# An antibody Fv against a PNKP phosphatase domain protein, replacement by replacement

## The target and the starting design

The target is a polynucleotide kinase PNKP phosphatase domain-containing protein, and the sequence used here may be one domain of it. The binder is an antibody Fv, a heavy-chain and a light-chain variable domain. Everything below, structures and gains and losses alike, is a computational estimate, not a measurement. Residues are numbered sequentially along each chain shown, not by an antibody scheme.

Target sequence: MPRIFLVDIDGTVCENVRNEEGIEAMRKAKPFPESIEAVNRLYDEGHFICFFTARTDEHRDVTDEWLTKHHVKYHQLILNKPRKIGKYTEYHFIDDTPARATTYKGKFTKFVKKFKEIEDFD

Starting design: VH: EVKLEESGGGLVQPGGSMKLSCVASGIPFDFIPMSWVRQSPEKGLEWVAEIKVKLENSATHYAASVKGRFTISRDDSKSSVYLQMNNLRPEDTGIYYCTTLLTGYELKSYWGQGTSLTVSS VL: DIVLTQSPASLAVSLGQRATISCRASESLTRLTLIRLNWFQQRPGQPPKLLIYAASNLASGVPARFSGSGSGTDFSLNIHPMEEDDTAMYFCQQYRKLPWTFGGGTKLEIK

Computed backbone of the complex, before any changes:
């Protein structure tokens, strides 16, 4: 069954780059090869891959460039995800439809490996 | 398979109004920006309007030739995009395609079959 | 507005030979490092179909006899070898900046 994956960029497929560090830091961000491979596998399995990032409109071009350069497979890039600021350190999703949330500290590949425990990713 | 199906075209007099509809299937429509592109022998292919996804506040943009007369809108619950066309002119005559351009890893481009609009007295 | 000028307007090519279609932009189509130029094919009675994106990348399902090249303001679409099914209109399209614009088209036929 195809799923929609909302995937972060900073800390997930590349090293964490704060928005304040600017475009050149984003261009040079170190990729996480295992995370990219996991995203690409989900794409190839027929899932919809949407990057959903706190990066802002001025960062769209460098983000598209970076993803293309590192051969990341995705369908959509949505910017301006609300930031976690100050004492607000976590997102929580409460929804009447199936939703899954996963937190990794820059190691998305651990989540993909644990998908077998859920048994609902085919 | 992704499918876009337009409807609502026809013959209309100058100064009249018409509303086009396009229904999408086979794709998560809520995440898909939509556009209208028209085609005529005189002007070829001409982008008309676009509407972004709800997460981008459904932001709209229009070609200068239609701004103020045309309104693009979307209803995600019906997987549909619309083009309300007012104060129509003969130069608006053409085939209207709903289309999407996904600029991800591999640029994906989907087009409907088009619906014909003729603006003639 | 970015004006795209295609040449020739019409082209007849023998089966198996090479067809070359040019597109010239009034401004560079590179934003940052990505080239924002697509090529579309439109067969009679059909909507446009994407052939090439980012100047040189083959769209999914498009045969390898299609290729694109160019940078800055000058781009080419090449078809080699020419086959019967390639009779169509061909359009370049830019998505560097609003408004999105298309070239005037090139009609390609078998000689």
């Amino acid at each position: 069954m195809p799923r929609i994956f909302l995937v972060d960029i900073d800390g997930t497929v590349c090293e964490n780059v704060r928005n304040e560090e600017g475009i050149e830091a984003m261009r040079k961000a170190k990729p996480f090869p295992e995370s990219i491979e996991a995203v690409n596998r989900l794409y190839d399995e027929g899932h919809f891959i949407c990057f959903f990032t706190a990066r802002t409109d001025e960062h769209r071009d460098v983000t598209d460039e970076w993803l293309t350069k590192h051969h990341v497979k995705y369908h959509q890039l949505i910017l301006n995800k609300p930031r976690k600021i100050g004492k607000y350190t976590e997102y929580h999703f409460i929804d009447d439809t199936p939703a899954r949330a996963t937190t990794y500290k820059g190691k998305f590949t651990k989540f993909v490996k644990k998908f077998k425990e859920i048994e609902d990713f085919d | 398979e992704v499918k876009l199906e337009e409807s609502g075209g026809g013959l209309v007099q100058p100064g009249g109004s018409m509303k086009l509809s396009c229904v999408a299937s086979g794709i998560p429509f809520d995440f898909i920006p939509m556009s209208w592109v028209r085609q005529s022998p005189e002007k070829g292919l001409e982008w008309v309007a676009e509407i972004k996804v709800k997460l981008e506040n459904s932001a709209t943009h229009y070609a200068a030739s239609v701004k103020g007369r045309f309104t693009i809108s979307r209803d995600d619950s019906k997987s549909s995009v619309y083009l309300q066309m007012n104060n129509l002119r003969p130069e608006d005559t053409g085939i209207y395609y709903c289309t999407t351009l996904l600029t991800g890893y591999e640029l994906k481009s989907y087009w409907g079959q088009g619906t014909s609009l003729t603006v003639s007295s | 507005d970015i004006v795209l000028t295609q040449s020739p307007a019409s082209l007849a090519v023998s089966l198996g030979q090479r067809a070359t279609i040019s597109c010239r932009a009034s401004e560079s189509l590179t934003r940052l490092t990505l080239i924002r130029l697509n090529w579309f094919q439109q067969r009679p009675g059909q909507p446009p179909k994407l052939l090439i994106y980012a100047a040189s990348n083959l769209a999914s399902g498009v045969p390898a006899r299609f290729s694109g090249s160019g940078s800055g303001t000058d781009f080419s679409l090449n078809i080699h070898p020419m086959e019967e099914d390639d009779t169509a209109m061909y359009f370049c399209q830019q998505y560097r900046k609003l408004p999105w614009t298309f070239g005037g088209g090139t009609k390609l036929e078998i000689k």

The heavy chain covers a greasy strand surface on the target. In CDR-H1, Phe31 packs on Ile4, Leu6, Phe48, Cys50 and Ile78, and its backbone hydrogen-bonds to Gln76; Pro28 and Ile32 add packing nearby. In CDR-H2, Val53 and Leu55 rest on Ile78, while Glu56 forms a salt bridge with Arg60. In CDR-H3, Tyr105 reaches the loop around Tyr74. The light chain faces an acidic helix, where CDR-L1 residues Arg31 and Arg36 pair with Asp61, and Leu32, Thr33 and Leu34 gather around Glu65.

## 1. Heavy-chain F31L with light-chain T33S/R36L

This candidate replaces the central heavy-chain Phe31, light-chain Thr33, which hydrogen-bonds to target Glu65, and light-chain Arg36, which pairs with target Asp61. It ranks worse, so the starting design remains the running best. The model gives no trustworthy pose, so new contacts can't be read. One likely factor is that Leu36 has no charge to offer Asp61.

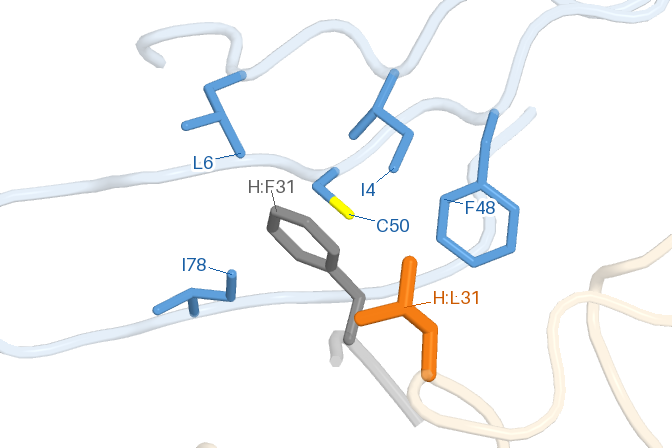
Close-up of heavy-chain F31L, with the old side chain gray, the new one orange and target residues Ile4, Leu6, Phe48, Cys50 and Ile78 blue. Only one of the repeated predictions is pictured each time, with dashes for its possible hydrogen bonds; the text follows the consensus of the predictions, so the two can differ.

## 2. Heavy-chain F31V/L107Q

Phe31 is replaced again, this time by the smaller, branched valine. Leu107, in CDR-H3, has no steady contact with the target. The pair is predicted to be strongly damaging, and the starting design is kept. No dependable pose emerges, and the contacts don't show which replacement is responsible.

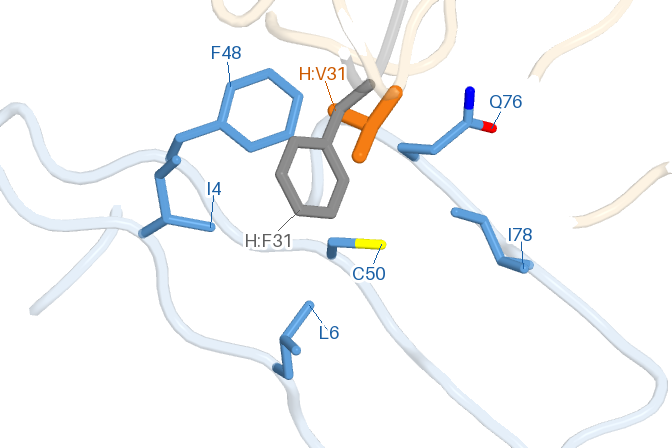
Heavy-chain F31V laid onto the earlier design's pose, with target residues Ile4, Leu6, Phe48, Cys50, Gln76 and Ile78.

## 3. Heavy-chain Y105F with light-chain L32M/L34S

Heavy-chain Tyr105 packs on target Tyr43, Lys73 and Tyr74 and shares a backbone-to-backbone hydrogen bond with Tyr74. Light-chain Leu32 packs on target Asp61, Val62 and Glu65, and light-chain Leu34 on Glu65. Together the replacements far underperform the running best in silico, and it stays in place. The new interface is too uncertain to describe; serine's small, polar side chain may give up packing that Leu34 supplied.

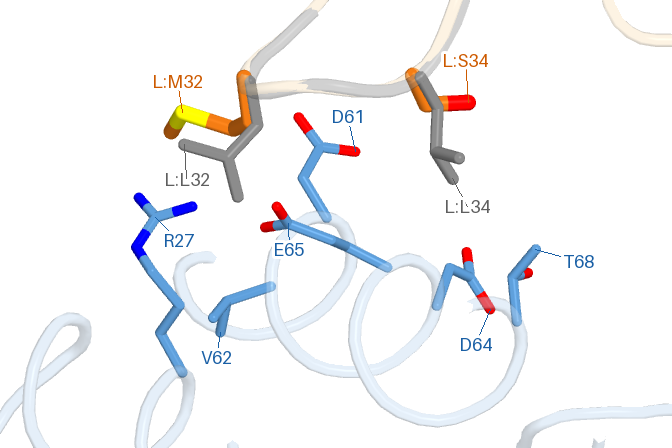
Light-chain L32M/L34S laid onto the earlier design's pose, with target residues Arg27, Asp61, Val62, Asp64, Glu65 and Thr68.

## 4. Heavy-chain L55T/T103S/Y105I

Leu55 packs on target Ile78, Thr103 only grazes Tyr74, and Tyr105 holds the Tyr74 loop as before. The modelled interaction gets much weaker, and the starting design carries on. With no reliable pose, the cause is open, but threonine is smaller and more polar than leucine, which probably suits Ile78 less well.

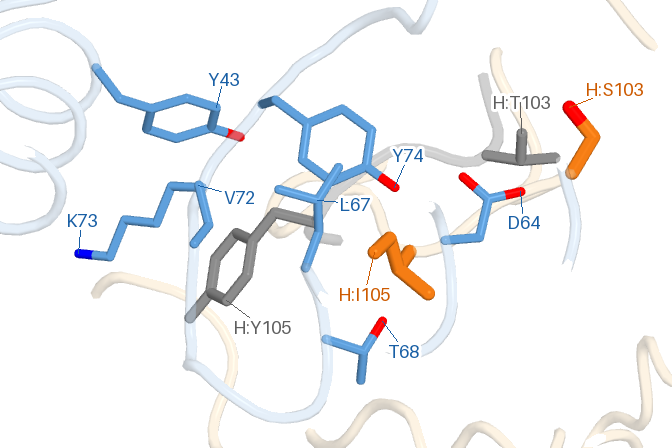
Close-up of heavy-chain T103S/Y105I, with target residues Tyr43, Asp64, Leu67, Thr68, Val72, Lys73 and Tyr74.

## 5. Heavy-chain P28V/L55M

Both replacements swap one greasy residue for another. Pro28 packs on target Ile4 and Phe48; Leu55 packs on Ile78. The outcome is a large predicted loss, and the running best doesn't change. The model can't place the variant confidently, and the known contacts don't explain so steep a drop from such conservative changes.

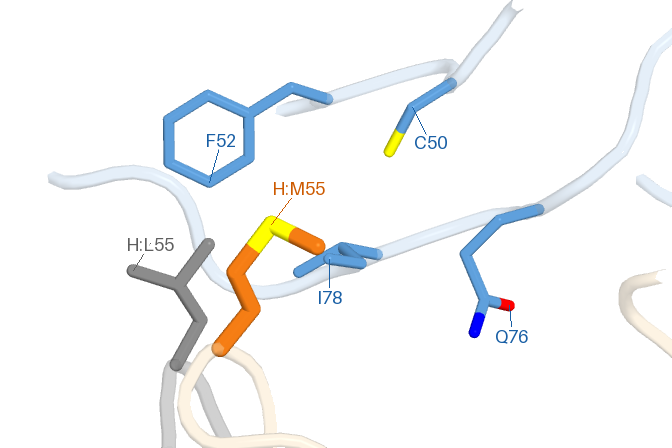
Heavy-chain L55M laid onto the earlier design's pose, with target residues Cys50, Phe52, Gln76 and Ile78.

## 6. Heavy-chain P28V/G104N with light-chain R36M

Pro28 becomes valine once more. Heavy-chain Gly104 has only slight contact with target Tyr74 and His75, while light-chain Arg36 pairs with Asp61. This candidate ranks far worse, and the starting design is retained. No new contacts can be trusted. Methionine can't replace arginine's positive charge beside Asp61, which may contribute.

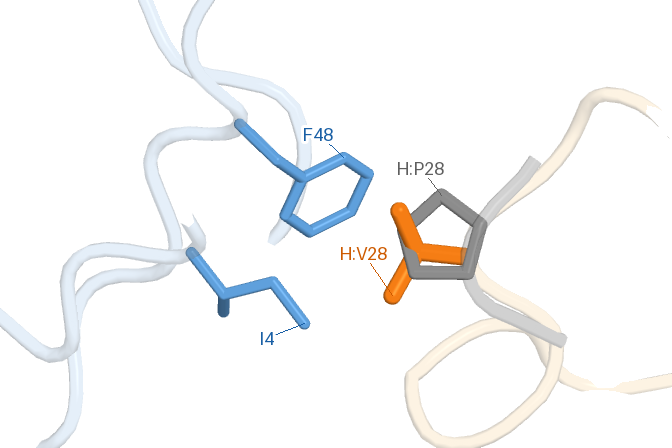
Close-up of heavy-chain P28V, with target residues Ile4 and Phe48.

## 7. Heavy-chain L102N with light-chain T33F

Heavy-chain Leu102 brushes target His75 and Gln76, and light-chain Thr33 both packs on and hydrogen-bonds to Glu65. The combination is predicted to be severely damaging, leaving the running best untouched. The pose is again unreliable. A phenylalanine side chain can't hydrogen-bond to Glu65 as threonine's can, a possible part of the loss.

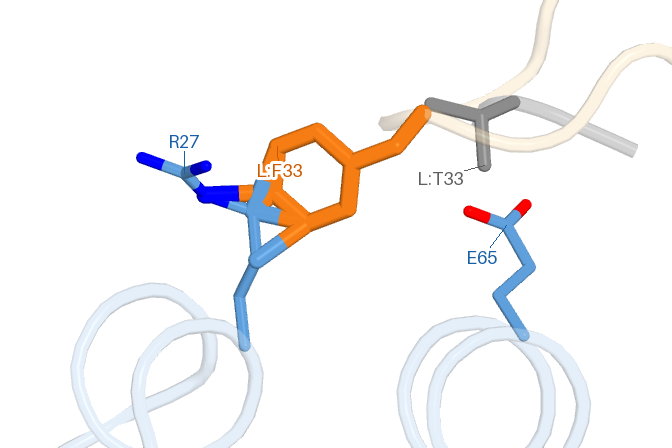
Close-up of light-chain T33F, with target residues Arg27 and Glu65.

## 8. Heavy-chain L55N with light-chain L34I

Heavy-chain Leu55 sits on target Ile78, and light-chain Leu34 on Glu65. Asparagine is a polar replacement; isoleucine is a greasy one. The pair falls far behind in silico, and the starting design still leads. Without a confident pose the two can't be separated, though polar asparagine looks the poorer match for its greasy neighbor.

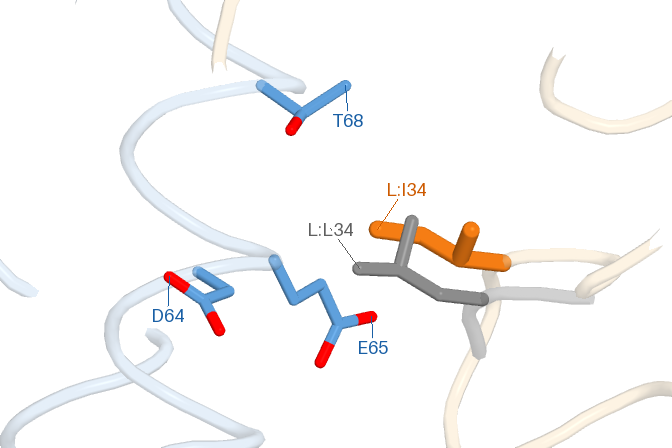
Close-up of light-chain L34I, with target residues Asp64, Glu65 and Thr68.

## 9. Heavy-chain F31W/Y105Q with light-chain L34K

Tryptophan enlarges the residue at the center of the strand surface, glutamine removes the ring facing the Tyr74 loop, and lysine brings a positive charge toward target Glu65. The candidate underperforms, and the running best stands. Its contacts remain unresolved. Tryptophan may simply be too bulky for the space Phe31 occupies.

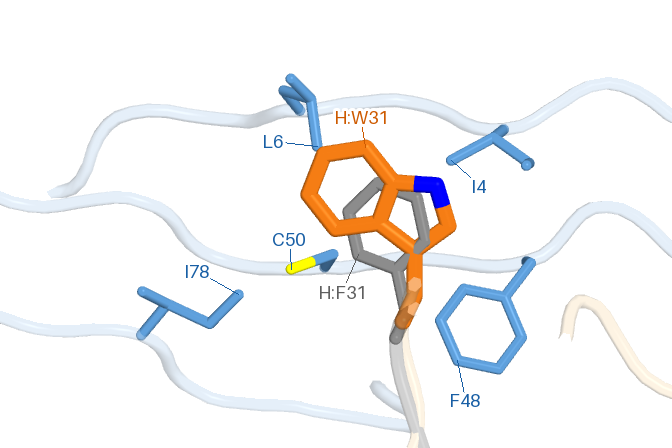
Close-up of heavy-chain F31W, with target residues Ile4, Leu6, Phe48, Cys50 and Ile78.

## 10. Heavy-chain E56N/G104L with light-chain L34D

Heavy-chain Glu56 forms a salt bridge with target Arg60, Gly104 lightly touches Tyr74 and His75, and light-chain Leu34 packs on Glu65. A large predicted loss follows, and the starting design is kept. No pose is dependable, but Asp34 would put a negative charge beside the already negative Glu65, a likely penalty.

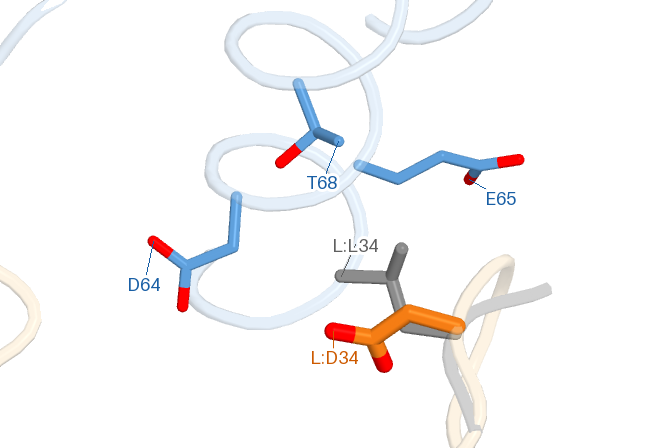
Light-chain L34D laid onto the earlier design's pose, with target residues Asp64, Glu65 and Thr68.

## 11. Heavy-chain F31L/L55P

Two residues that share target Ile78 change together: Phe31, which also covers Ile4, Leu6, Phe48 and Cys50, and Leu55. The modelled interaction gets weaker, and the running best holds. The model doesn't settle on a pose. Proline restricts the backbone, so it may disturb the CDR-H2 loop.

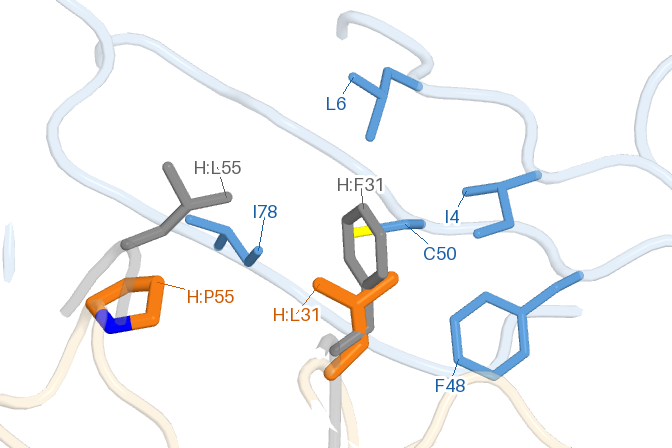
Close-up of heavy-chain F31L/L55P, with target residues Ile4, Leu6, Phe48, Cys50 and Ile78.

## 12. Heavy-chain E106M with light-chain R31Y/L32I

Heavy-chain Glu106 has no steady target contact. Light-chain Arg31 packs on and pairs with target Asp61, and Leu32 packs on Asp61, Val62 and Glu65. This candidate ranks far worse, so the starting design goes forward. New contacts can't be assigned; tyrosine's lack of positive charge near Asp61 is a reasonable suspect.

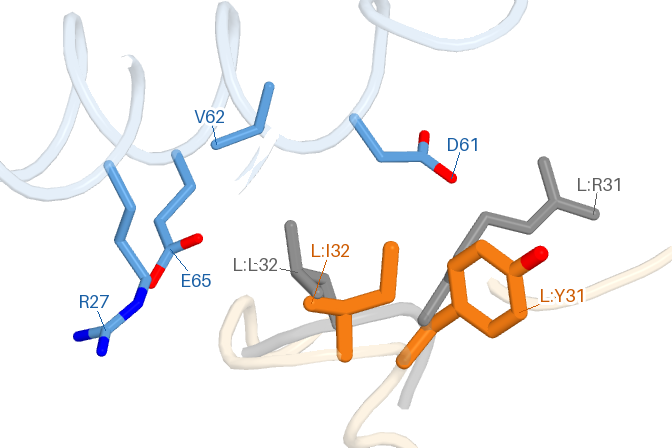
Close-up of light-chain R31Y/L32I, with target residues Arg27, Asp61, Val62 and Glu65.

## 13. Light-chain L34F

This replacement stands alone, exchanging the leucine that packs on target Glu65 for a larger aromatic residue. It is predicted to be tolerated, ranking about level with the running best, which isn't replaced. The pose is readable here: Phe34 packs on Asp64, Glu65 and Thr68. The wider contact brings no clear benefit, but greasy bulk appears acceptable at this position.

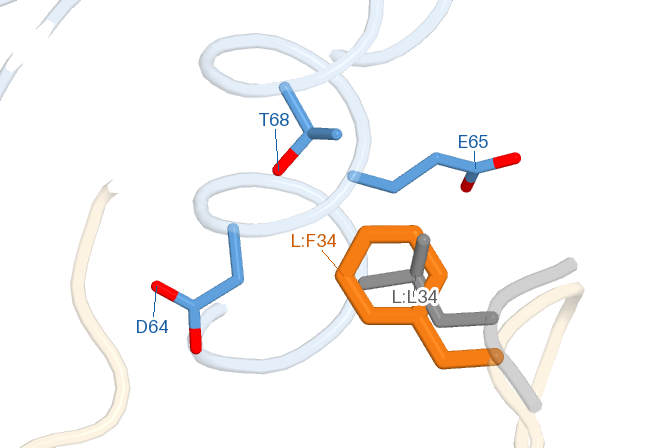
Close-up of light-chain L34F, with target residues Asp64, Glu65 and Thr68.

## 14. Heavy-chain F31V/Y105N

Valine returns at position 31, now beside an asparagine in place of Tyr105, which packs on target Tyr43, Lys73 and Tyr74. The candidate outperforms the starting design in silico and becomes the running best. Val31 keeps Ile4, Phe48, Cys50, Ile78 and the backbone hydrogen bond to Gln76, but loses Leu6, which heavy-chain Leu55 now covers along with Phe52. Asn105 gives up Tyr43, yet its side chain adds a hydrogen bond to the backbone of Tyr74, which may help offset the lost ring. Glu56 loses its salt bridge with Arg60 and lies near the like-charged Asp57. The gain belongs to the pair.

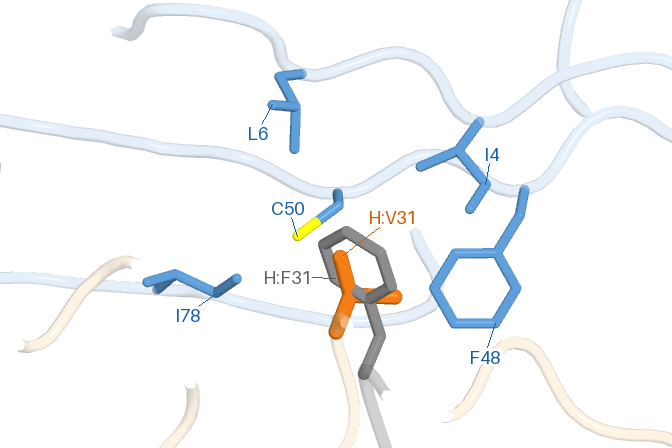
Close-up of heavy-chain F31V, with target residues Ile4, Leu6, Phe48, Cys50 and Ile78.

## 15. Heavy-chain I32V

A single replacement trims Ile32, which packs on target Phe48, by one carbon. It is predicted to be advantageous, and this candidate is the new running best. Val32 makes only marginal contact with Phe48 and Gln76, and neighboring Val31 loses its packing on Cys50. The contacts therefore don't explain the gain, although the replacement itself is isolated.

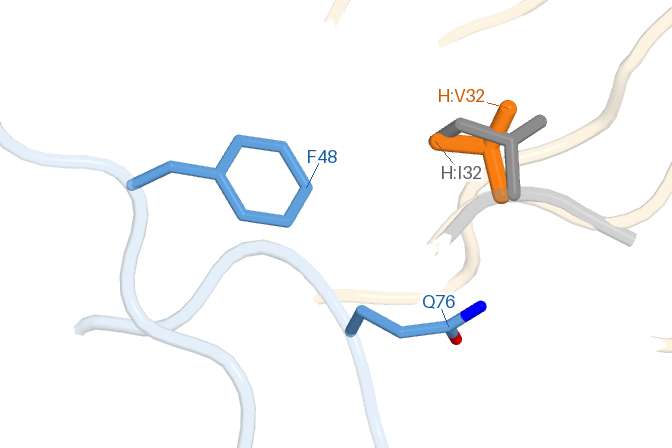
Close-up of heavy-chain I32V, with target residues Phe48 and Gln76.

## 16. Heavy-chain P33D/T103R with light-chain K97R

Heavy-chain Pro33 grazes target Gln76, Thr103 lightly touches Arg60, Asp64, Tyr74 and His75, and light-chain Lys97 has no steady contact. The trio ranks better and takes over as the running best. Arg103 forms a salt bridge with Asp64, a plausible source of the gain, though it also sits near the like-charged Arg60. Asp33 still only grazes Gln76, and Arg97 remains without steady contact. Elsewhere, heavy-chain Glu56 gains packing on Leu79 and a hydrogen bond to Asn80. No single replacement can claim the result.

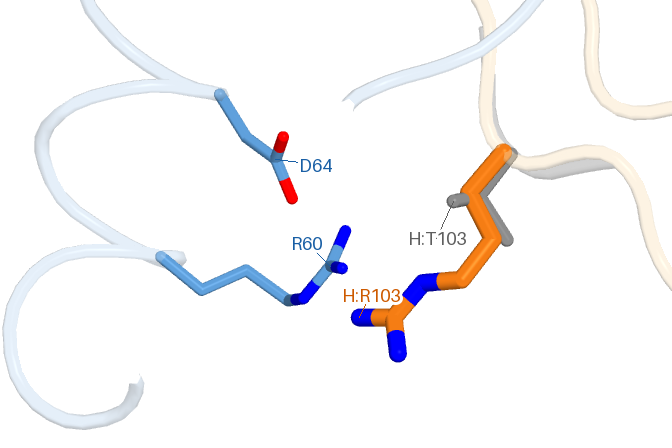
Close-up of heavy-chain T103R, with target residues Arg60 and Asp64.

## 17. Heavy-chain V31A/V32D/R103K

Val31 packs on target Ile4, Phe48, Cys50 and Ile78, Val32 barely meets Gln76, and Arg103 pairs with Asp64. Replacing all three brings a large predicted loss, and the running best is unchanged. No confident pose supports a contact-by-contact account. Alanine is probably too small to fill Val31's place on the greasy surface.

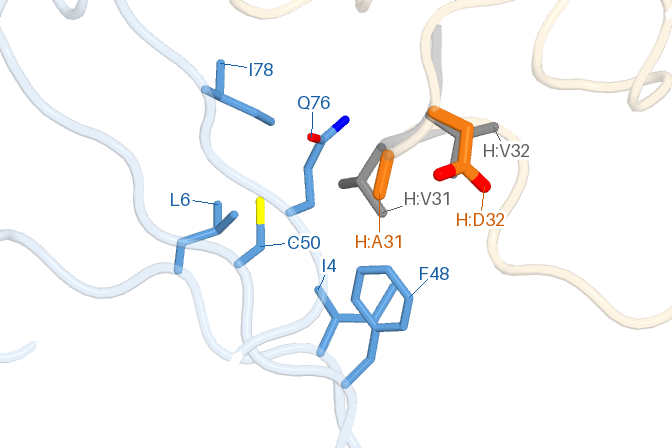
Heavy-chain V31A/V32D laid onto the earlier design's pose, with target residues Ile4, Leu6, Phe48, Cys50, Gln76 and Ile78.

## The final design

The overall best is the candidate carrying heavy-chain F31V/I32V/P33D/T103R/Y105N and light-chain K97R. It ranks far better than the starting design, and its interface is modelled with confidence.

Final design: VH: EVKLEESGGGLVQPGGSMKLSCVASGIPFDVVDMSWVRQSPEKGLEWVAEIKVKLENSATHYAASVKGRFTISRDDSKSSVYLQMNNLRPEDTGIYYCTTLLRGNELKSYWGQGTSLTVSS VL: DIVLTQSPASLAVSLGQRATISCRASESLTRLTLIRLNWFQQRPGQPPKLLIYAASNLASGVPARFSGSGSGTDFSLNIHPMEEDDTAMYFCQQYRRLPWTFGGGTKLEIK

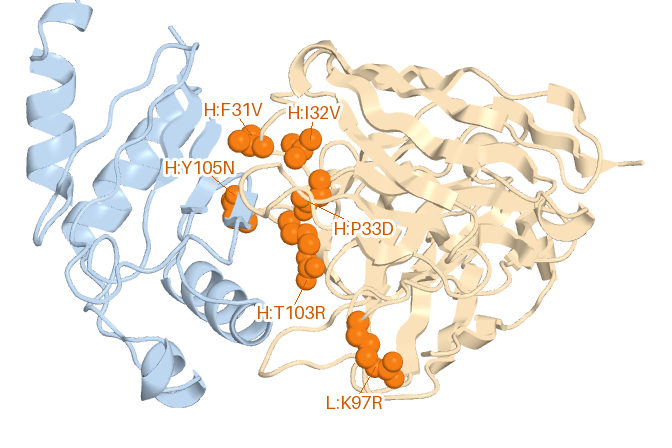
The whole final complex, with the target pale blue, the binder pale orange and the side chains that differ from the start as orange spheres.

## What this target wants from a binder

The predictions favor a greasy heavy-chain surface over the target's strands. Position 31 carries its center. Valine appears in the improved candidates, but it also appears in a poor one beside L107Q, so its value depends on company; leucine, tryptophan and alanine all lose in combinations. Valine at position 32 is the clearest single gain. Pro28 and Leu55 are best kept, since every candidate replacing either one loses, though never with that change alone.

In CDR-H3, the predictions favor asparagine at 105, where it can hydrogen-bond to the Tyr74 backbone, and arginine at 103, facing Asp64. Both arrived with other replacements, so neither is proven by itself.

Against the acidic helix, the light chain is predicted to do best with arginine at 31 and 36, leucine at 32 and threonine at 33; replacements there lose, always in company. Position 34 accepts leucine or phenylalanine. The features to avoid are negative charge beside Glu65, loss of positive charge near Asp61, and polar side chains against Ile78.